# A minibinder against a VapC toxin

The target is a VapC family toxin from a type II toxin-antitoxin system of Brevundimonas sp. Its site combines greasy helical surfaces with a neighbouring loop that carries both positive and negative charges.

Target sequence: MRPYWLDSNILLWWLIDDERLKKQGVRDRLRYARRVMVSVVSPWELWIKQATGKLNRPFEFDEQVVAAWGLELVSPTLADAQLATRLPLLHRDPFDRMIVAQSINRQATLITSDEQLTHYGADVVLL

Starting binder, 88 residues: MKLSKKDVKIIRRLAEKLVKAAKSKDPYAEFAFEFYLRAMKKVMERHGDAEAVFEAAKKILKELAKDPENKKAAKKTLKEVKKIAKEQ

In silico complex, binder last:
């Protein structure tokens, strides 16, 4: 069974139990999934948005707590960085490129609300 | 009905974080409280025995309440944890 990979917005929705996760039964799929993974890049991106006033709600992230929920926090490897540079140049967001690359290298299903991420060759569930 | 050492550790961390958030005057403290309360709910769901998790949390909150500065916050936290345990 393929692991799930969350992009930064889906991580945020998951942490606050946002109703948008109900779409396509994603909330239940994540609840019963064997592996749910997220990049270290995602809390980094969300903390940057919070620090710069671009996040419209406070972000709380506690690594021990989310690990107890079954969320795996994954650091980029050199192979991830290399793949991120070779993705089609459809847009320039380095966070998005790394997230997609990490999901591809782990043969994961990327869950995202960003239609642009469907164009990089990842296996995608678009909310 | 038995809780693992891992379960007890996470329940203790959640109880401590909930009390800290409940004491705080920080405008963001409410969101931290909601986050840790939701985490406690998830522990109950994963364990499958919400009463066991609640009793462990109750013991820890009573320990924390021995410090007078924590008493009100621990009481608030216990009320909310009991509420989510009943929803299971």
């Amino acid at each position: 069974m393929r692991p799930y990979w969350l992009d930064s917005n889906i991580l945020l929705w998951w942490l606050i139990d946002d109703e948008r996760l109900k779409k396509q039964g994603v909330r239940d799929r994540l609840r019963y999934a064997r592996r749910v993974m997220v990049s270290v890049v995602s809390p980094w991106e969300l903390w940057i948005k919070q620090a710069t006033g671009k996040l419209n709600r406070p972000f709380e992230f506690d690594e021990q707590v989310v690990a107890a929920w079954g969320l795996e926090l994954v650091s980029p490897t050199l192979a991830d960085a290399q793949l991120a540079t070779r993705l089609p140049l459809l847009h320039r967001d380095p966070f998005d490129r790394m997230i997609v690359a990490q999901s591809i290298n782990r043969q994961a299903t990327l869950i995202t609300s960003d239609e642009q991420l469907t164009h990089y060759g990842a296996d995608v569930v678009l909310l | 009905m038995k809780l693992s050492k891992k379960d007890v550790k996470i329940i203790r961390r959640l109880a401590e974080k909930l009390v800290k958030a409940a004491k705080s005057k920080d405008p963001y403290a409410e969101f931290a409280f909601e986050f840790y309360l939701r985490a406690m709910k998830k522990v109950m769901e994963r364990h499958g025995d919400a009463e066991a998790v609640f009793e462990a949390a109750k013991k820890i909150l009573k320990e924390l309440a021995k410090d007078p500065e924590n008493k009100k916050a621990a009481k608030k936290t216990l009320k909310e944890v009991k509420k989510i345990a009943k929803e299971q």

Every structure here is computed, and every verdict on binding comes from a prediction about the interface, with nothing measured.

At the start, the binder's helix 1 places Ile10 and Arg13 along the target stretch from Asp62 to Ala68. Its helix 2 runs from Tyr28 and Phe31, beside the target's Pro58, to Ala39 and Lys42, on the target's Trp69. Each step mutates the baseline, meaning the best binder so far, and is compared with it.

## Where helices 1 and 2 meet the target

What is your verdict on Ile10→Ala, Lys17→Arg and Phe35→Tyr together: a help, a hindrance or neither? A large predicted hindrance, so the baseline stays. Ile10 rests on the target's Val65 and Ala68, Lys17 grazes its Asp62, and Phe35 lies across its Val65 and Trp69. The variant cannot be placed reliably. Removing greasy surface while adding a hydroxyl to a packed ring may be costly.

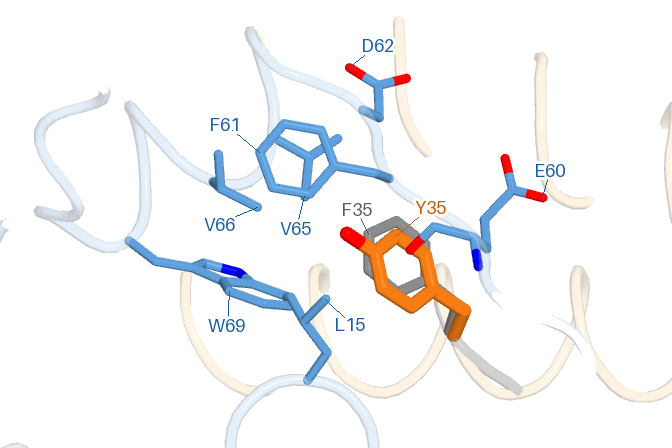
Phe35→Tyr near the target's Glu60, Val65 and Trp69, with the variant laid onto the earlier pose; in close-ups the old side chain is gray, the new one orange and the target's residues blue. Throughout, dashed lines are the polar contacts of just the one model drawn; only those that persist from model to model count as bonds in the text.

Hypothetically, would Arg13→Tyr loosen this binder's hold on the target or tighten it? Tighten it, by prediction, and the variant becomes the baseline. Arginine forms a salt bridge with the target's Asp62 and a hydrogen bond to its Gln64. Tyrosine hydrogen-bonds to Asp62 and packs against both residues, while the binder's Val43 gains contact with the target's Ala68. A ring offering both a polar tip and a broad face seems worth more here than a charge.

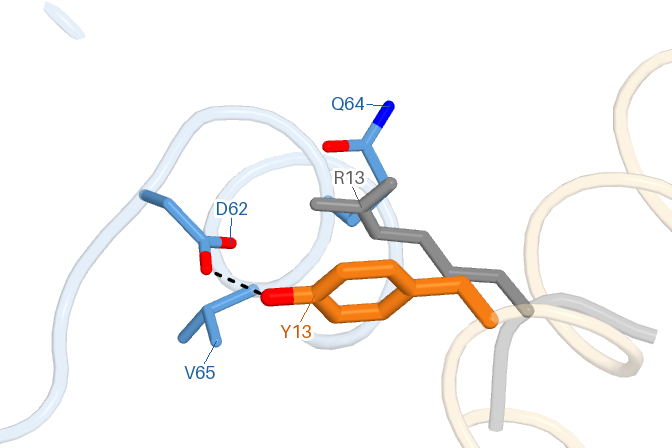
Arg13→Tyr beside the target's Asp62, Gln64 and Val65.

Should we worry that Tyr28→Arg, Ala32→Asn and Lys42→Met will spoil binding? No, predicted binding improves, and all three are carried forward. Arg28 takes over the tyrosine's contact with the target's Pro58, and Asn32 brushes Pro58 and Glu60, which alanine did not steadily reach. Met42 lies on the target's Trp14 and Trp69 as lysine did, without the charge. The binder's Tyr36 even loses its hydrogen bond to Glu60, so the contacts do little to explain the gain.

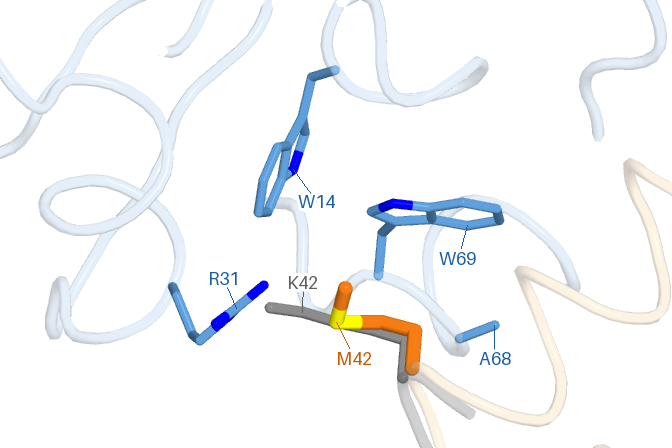
Lys42→Met beside the target's Trp14, Arg31 and Trp69.

## Helix 2 along Glu60 and Trp69

How would you classify Tyr36→Arg: affinity-enhancing, affinity-reducing or neutral? Strongly affinity-reducing in the model, so it is dropped. Tyrosine packs against the target's Glu60, and arginine forms a salt bridge with it instead. Meanwhile the binder's Ile10 leaves the target's Ala68, and its Phe31 leaves the target's Arg57. An exposed ion pair competes with water, and this one apparently cannot make up for the lost packing.

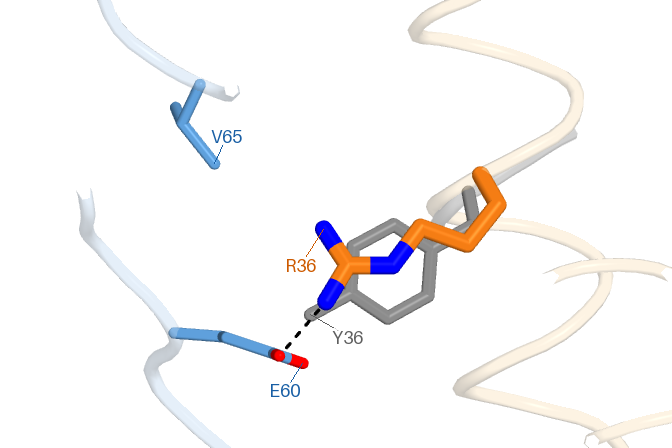
Tyr36→Arg near the target's Glu60 and Val65.

Are Ile10→Lys, Phe35→Tyr and Ala39→Tyr a help or a hindrance? A major hindrance to predicted binding, and none is kept. In the baseline, Ile10 touches the target's Ala67 and Ala68, Phe35 reaches its Leu15, Glu60, Val65 and Trp69, and Ala39 sits against Trp69. No trustworthy pose emerges. A charge on a greasy patch and a ring in alanine's small space are both plausible causes.

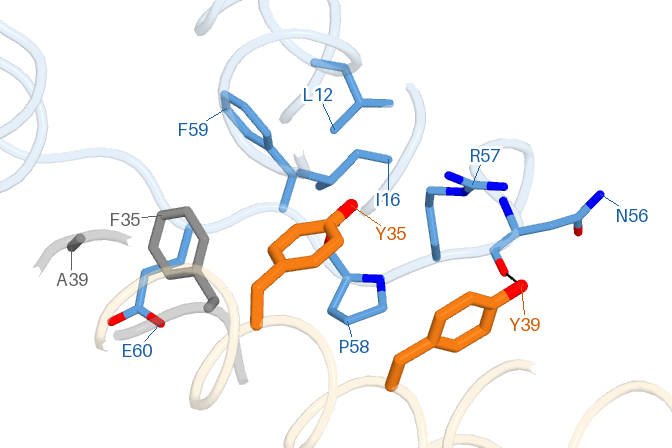
Phe35→Tyr and Ala39→Tyr, drawn with the target's Ile16, Arg57, Pro58 and Glu60.

Suppose we introduce Phe31→Tyr, Ala39→Glu and Met42→Ile: is the binder worse at holding the target, or better? Far worse, according to the prediction, so the baseline remains. Phe31 normally lies on the target's Arg57 and Pro58, while Ala39 and Met42 cover its Trp69. The variant's placement is uncertain, but pressing a carboxylate against tryptophan would probably cost it water without supplying a charged partner.

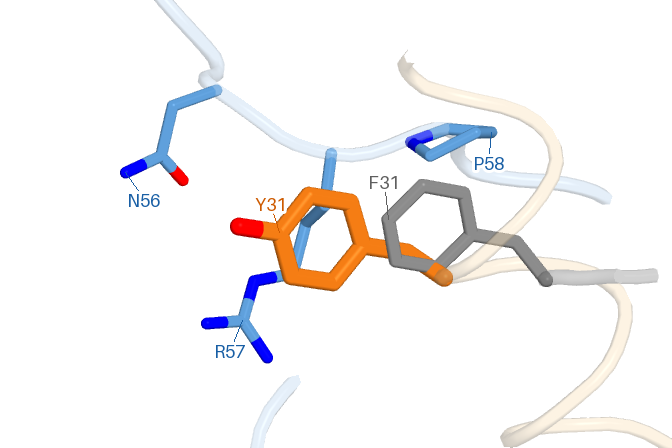
Phe31→Tyr beside the target's Asn56, Arg57 and Pro58.

Is there reason to fear Ile10→Phe, Ala39→Pro and Met42→Phe? Yes, modelled binding falls sharply, and the set is discarded. Phe10 trades the target's Ala67 for Val65, Pro39 touches its Val65 as well as Trp69, and Phe42 keeps Trp69 but loses Trp14. The binder's Val43 and Arg46 also lose packing. Proline lacks the backbone NH that a helix needs, so it may distort helix 2, although the larger rings could share the blame.

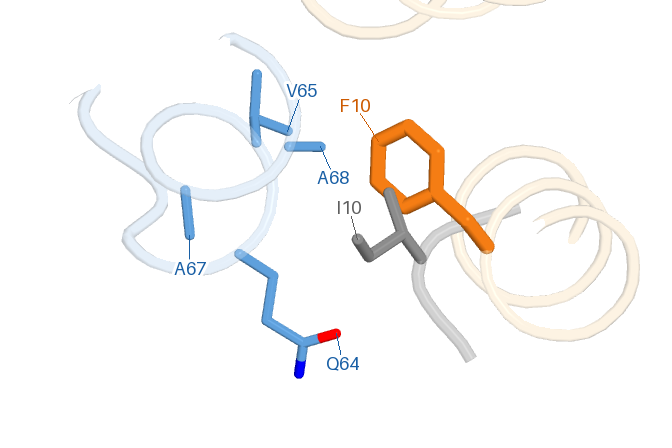
Ile10→Phe beside the target's Val65, Ala67 and Ala68.

Which class fits Tyr13→Arg, Arg38→Asn and Ala39→Gly: enhancing, reducing or neutral? Reducing, by a wide predicted margin, so the baseline is unchanged. Arg13 restores the salt bridge to the target's Asp62. Asn38 removes a positive charge from near the target's Arg57 and hydrogen-bonds to the backbone of its Trp14 and Leu15 and to its Arg31. But Gly39 hardly reaches the target's Trp69, and the binder shifts. Giving up Tyr13 and putting flexible glycine in a helix may outweigh the new bonds.

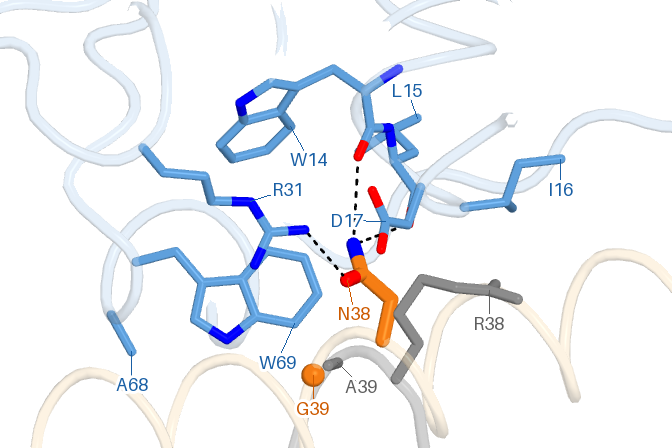
Arg38→Asn and Ala39→Gly near the target's Trp14, Leu15, Arg31 and Trp69.

## The ends of helix 2, and helix 3

How do you judge Arg28→Met, Tyr36→Phe and Arg46→Glu: help, hindrance or neither? A severe predicted hindrance, and we keep the baseline. There, Arg28 touches the target's Pro58 and Tyr36 its Glu60, while Arg46 hydrogen-bonds to the backbone of its Ala67 and packs on Trp69 and Gly70. The variant has no dependable pose. Glutamate cannot donate a hydrogen bond to a backbone carbonyl as arginine can, which may contribute.

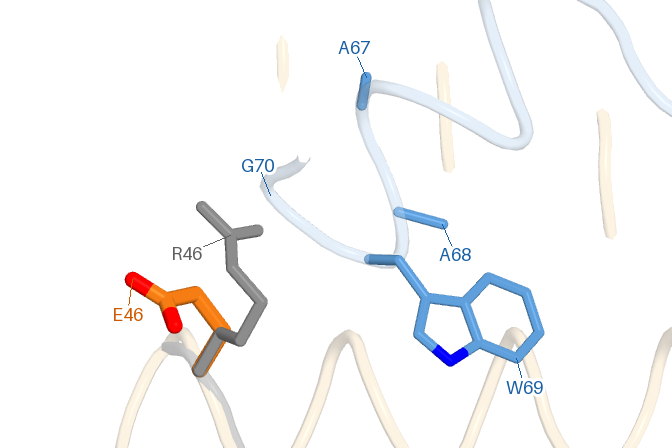
Arg46→Glu near the target's Ala67, Trp69 and Gly70, with the variant laid onto the earlier pose.

Would Glu55→Lys leave us with a better binder or a worse one? Neither, as predicted binding stays about the same, and it is not adopted. This position is on helix 3, and neither side chain holds a steady contact with the target. Even a reversed charge seems to matter little away from the interface.

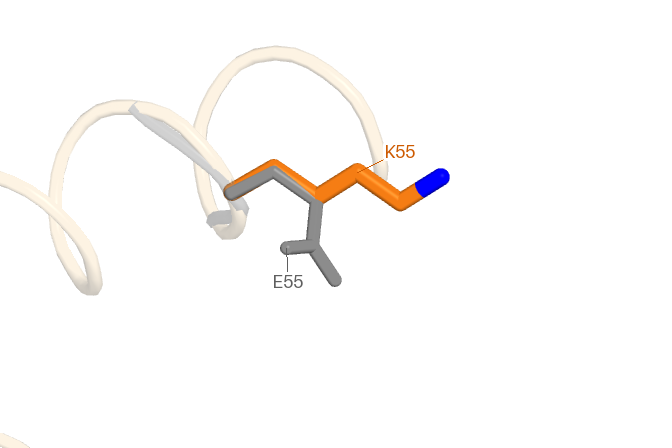
Glu55→Lys, with no target residue close enough to be drawn.

## The central contacts and their rim

Should Arg38→Gln, Ala39→Arg and Val43→Leu concern us? Yes, binding is predicted to weaken greatly, so they are set aside. Arg38 lies along the target's Ile16, Asp17 and Trp69, Ala39 against Trp69, and Val43 on its Ala68. The model cannot settle on a pose. Enlarging both close-fitting residues, at 39 and 43, could hold the helix off the surface.

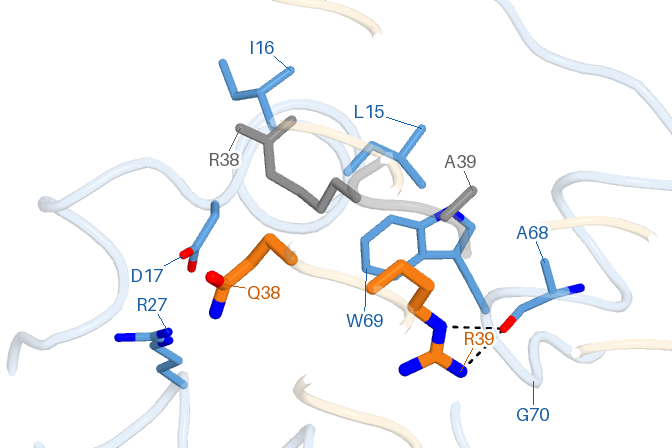
Arg38→Gln and Ala39→Arg near the target's Ile16, Asp17 and Trp69.

Do Ile10→Met, Met42→Thr and Glu45→Gln count as enhancing, reducing or neutral? Markedly reducing for predicted affinity, and they go no further. Met10 keeps the target's Ala68 but swaps Ala67 for Gln64, and Thr42 keeps its Trp69 but loses Trp14. Gln45 gives up glutamate's salt bridge with the target's Arg31 and finds no steady partner. That missing charge pair is a reasonable suspect, though it is not tested alone.

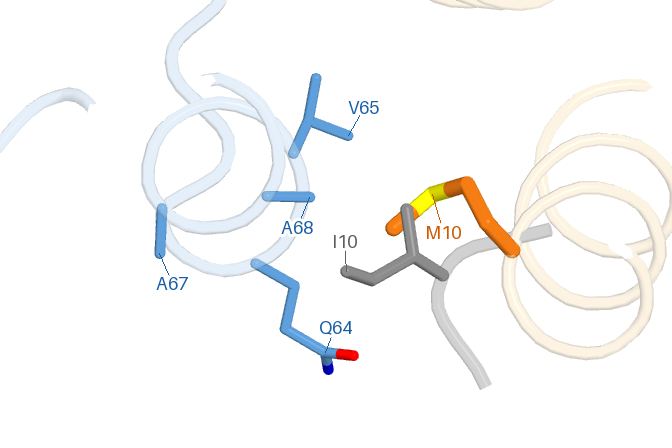
Ile10→Met beside the target's Gln64, Ala67 and Ala68.

What is the verdict on Arg28→Gln, Ala39→Ser and Arg46→Tyr? A large hindrance in the prediction, leaving the baseline in place. Gln28 loses the target's Pro58, and Ser39 only skims its Val65 and Trp69. Tyr46 packs on the target's Arg31, abandoning the hydrogen bond to the Ala67 backbone. The whole binder shifts, perhaps because helix 2 has loosened at both ends and in the middle.

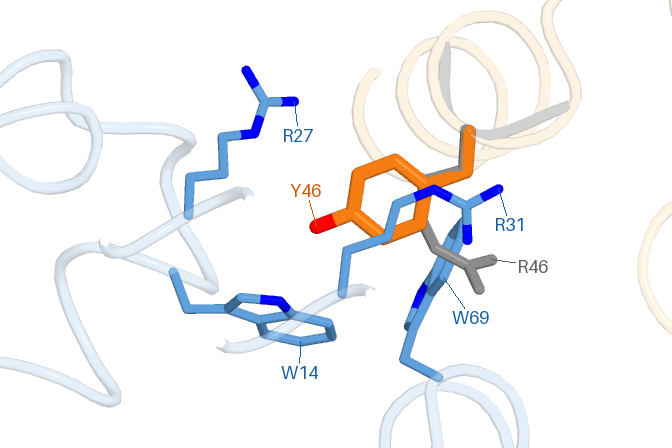
Arg46→Tyr near the target's Arg31 and Trp69, with the old binder laid onto the new pose.

If we try Phe35→Ile, Val43→Asn and Glu45→Tyr, does the binder grip more weakly or more firmly? Much more weakly, as computed, so none is retained. Ile35 loses the ring's broad contact and merely grazes the target's Pro58, while Asn43 scarcely meets its Ala68. Tyr45 packs on the target's Arg31 and Tyr32 in place of the salt bridge. New packing at the rim apparently cannot repay these losses.

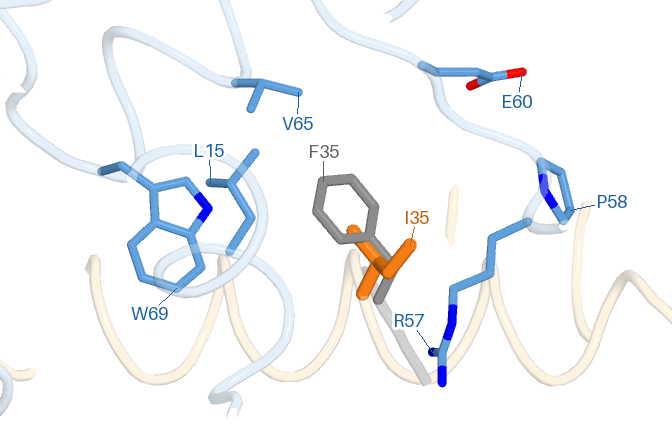
Phe35→Ile, drawn with the target's Leu15, Pro58, Val65 and Trp69.

Ought we to be uneasy about Phe31→Ile, Phe35→Ala and Arg38→Tyr? Yes, expected binding drops steeply, and the baseline stands. These mutations remove the ring on the target's Arg57 and Pro58 and the ring on its Leu15 and Val65, and add one beside its Ile16. No convincing pose is found, possibly because so much hydrophobic contact disappears at once.

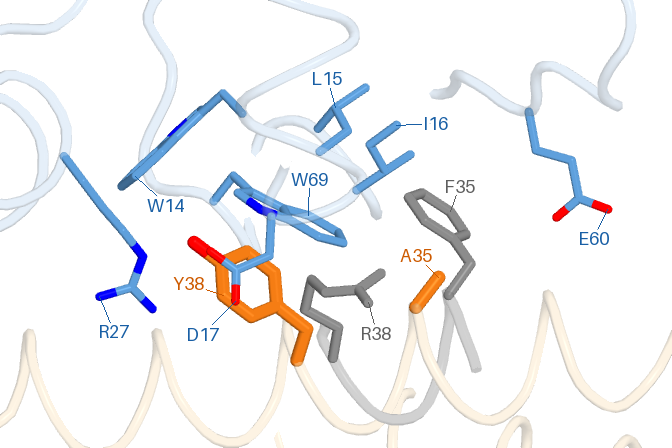
Arg38→Tyr and Phe35→Ala, drawn with the target's Leu15, Ile16 and Trp69.

Where do Ile10→Val, Arg38→Asn and Met42→Ala belong: enhancing, reducing or neutral? Strongly enhancing for predicted affinity, and they give the new baseline. Val10 keeps the target's Ala68 and Ala42 its Trp69, although each touches less than before. Asn38 gives up the target's Ile16 and Asp17, hydrogen-bonds to its Leu15 backbone, and removes the like charge near its Arg57. The binder's Phe31 gains a backbone hydrogen bond to Arg57, while its Lys17 forms a salt bridge and its Tyr36 a hydrogen bond with the target's Glu60.

Smaller side chains may let the helices seat better. Asn38 also appeared in a losing set with Arg13 and Gly39, so the credit belongs to this combination.

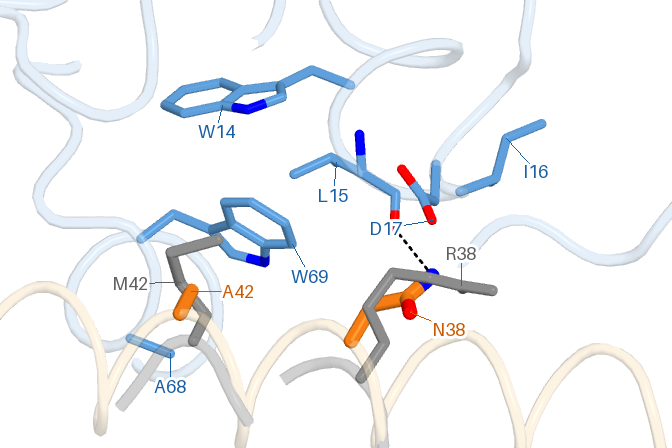
Arg38→Asn and Met42→Ala near the target's Trp14, Leu15 and Trp69.

## Asp62, Glu60 and the Leu15 backbone

Do Tyr13→Arg, Lys17→Leu and Ala42→Met help, hinder or do neither? They hinder predicted binding heavily and are rejected. Arg13 forms a salt bridge with the target's Asp62, and Met42 regains its Trp14. But Leu17 cannot pair with the target's Glu60, and the binder's Phe31, Tyr36 and Asn38 lose their new hydrogen bonds. Those contacts seem to depend on a shared fit.

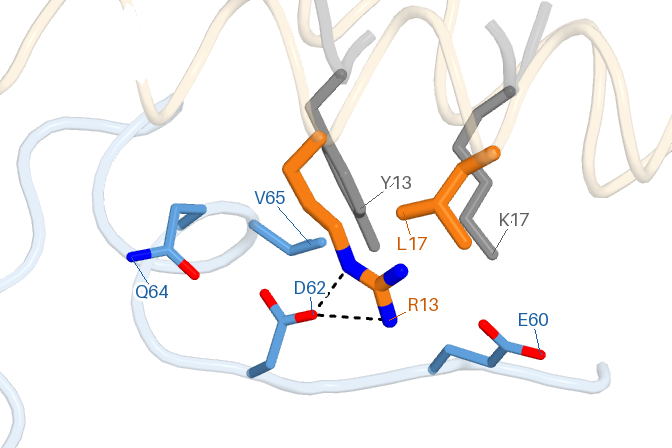
Tyr13→Arg and Lys17→Leu near the target's Glu60, Asp62 and Gln64.

Would a binder carrying Tyr13→Leu, Asn38→Lys and Glu45→Asp do worse against the target, or better? Far worse in the model, so these mutations are not kept. Leu13 still packs on the target's Gln64 but cannot hydrogen-bond to its Asp62. Lys38 lies on the target's Ile16 and Trp69 without the bond to Leu15, and the binder's Lys17 switches from Glu60 to Asp62. Asp45 preserves the salt bridge with the target's Arg31, making the other two mutations likelier causes.

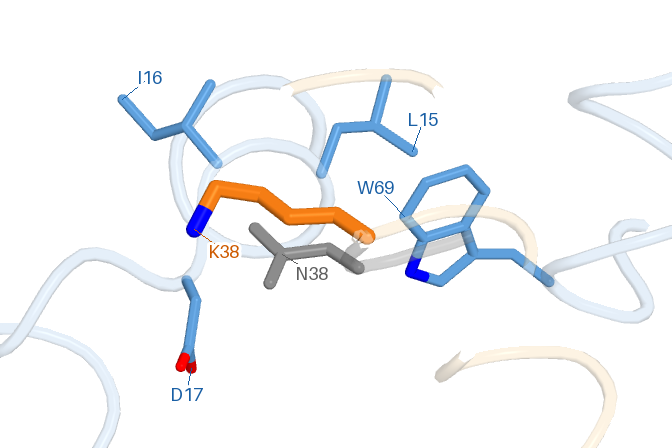
Asn38→Lys beside the target's Leu15, Ile16 and Trp69.

## What this target wants

The best design carries Ile10→Val, Arg13→Tyr, Tyr28→Arg, Ala32→Asn, Arg38→Asn and Lys42→Ala. It has a confidently modelled interface and is predicted to bind far better than the start.

Final binder: MKLSKKDVKVIRYLAEKLVKAAKSKDPRAEFNFEFYLNAMKAVMERHGDAEAVFEAAKKILKELAKDPENKKAAKKTLKEVKKIAKEQ

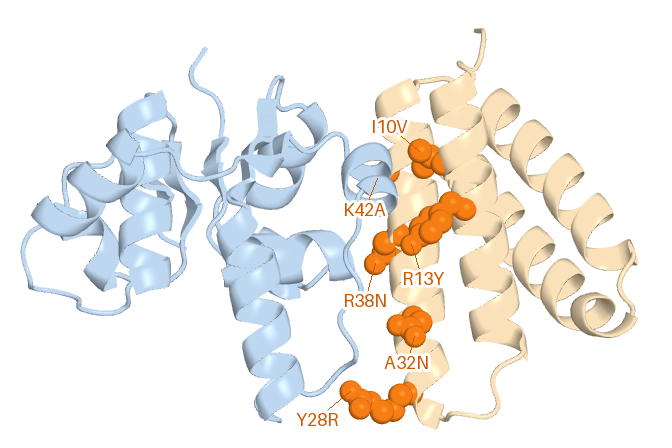
The whole final complex, with the target pale blue, the binder pale orange and the side chains that differ from the start as orange spheres.

The predictions favor aromatic rings at the binder's positions 13, 31, 35 and 36. Tyr13 serves the target's Asp62 and Gln64, Phe31 its Arg57 and Pro58, Phe35 its Leu15 and Val65, and Tyr36 its Glu60. The two tyrosines have the most direct support, since each does better than arginine in a single mutation.

Against the target's Ala68 and Trp69, the predictions favor compact nonpolar residues: Val10, Val43, Ala39 and Ala42. Around them, the binder's Asn38 and Arg46 hydrogen-bond to the target's backbone, while its Lys17 and Glu45 pair with the target's Glu60 and Arg31. These preferences come from grouped mutations and are less certain.

The predictions argue against trading either tyrosine for a salt bridge. They also counsel against replacing Phe35 or Ala39, since every variant that does so fares far worse, though always alongside other mutations.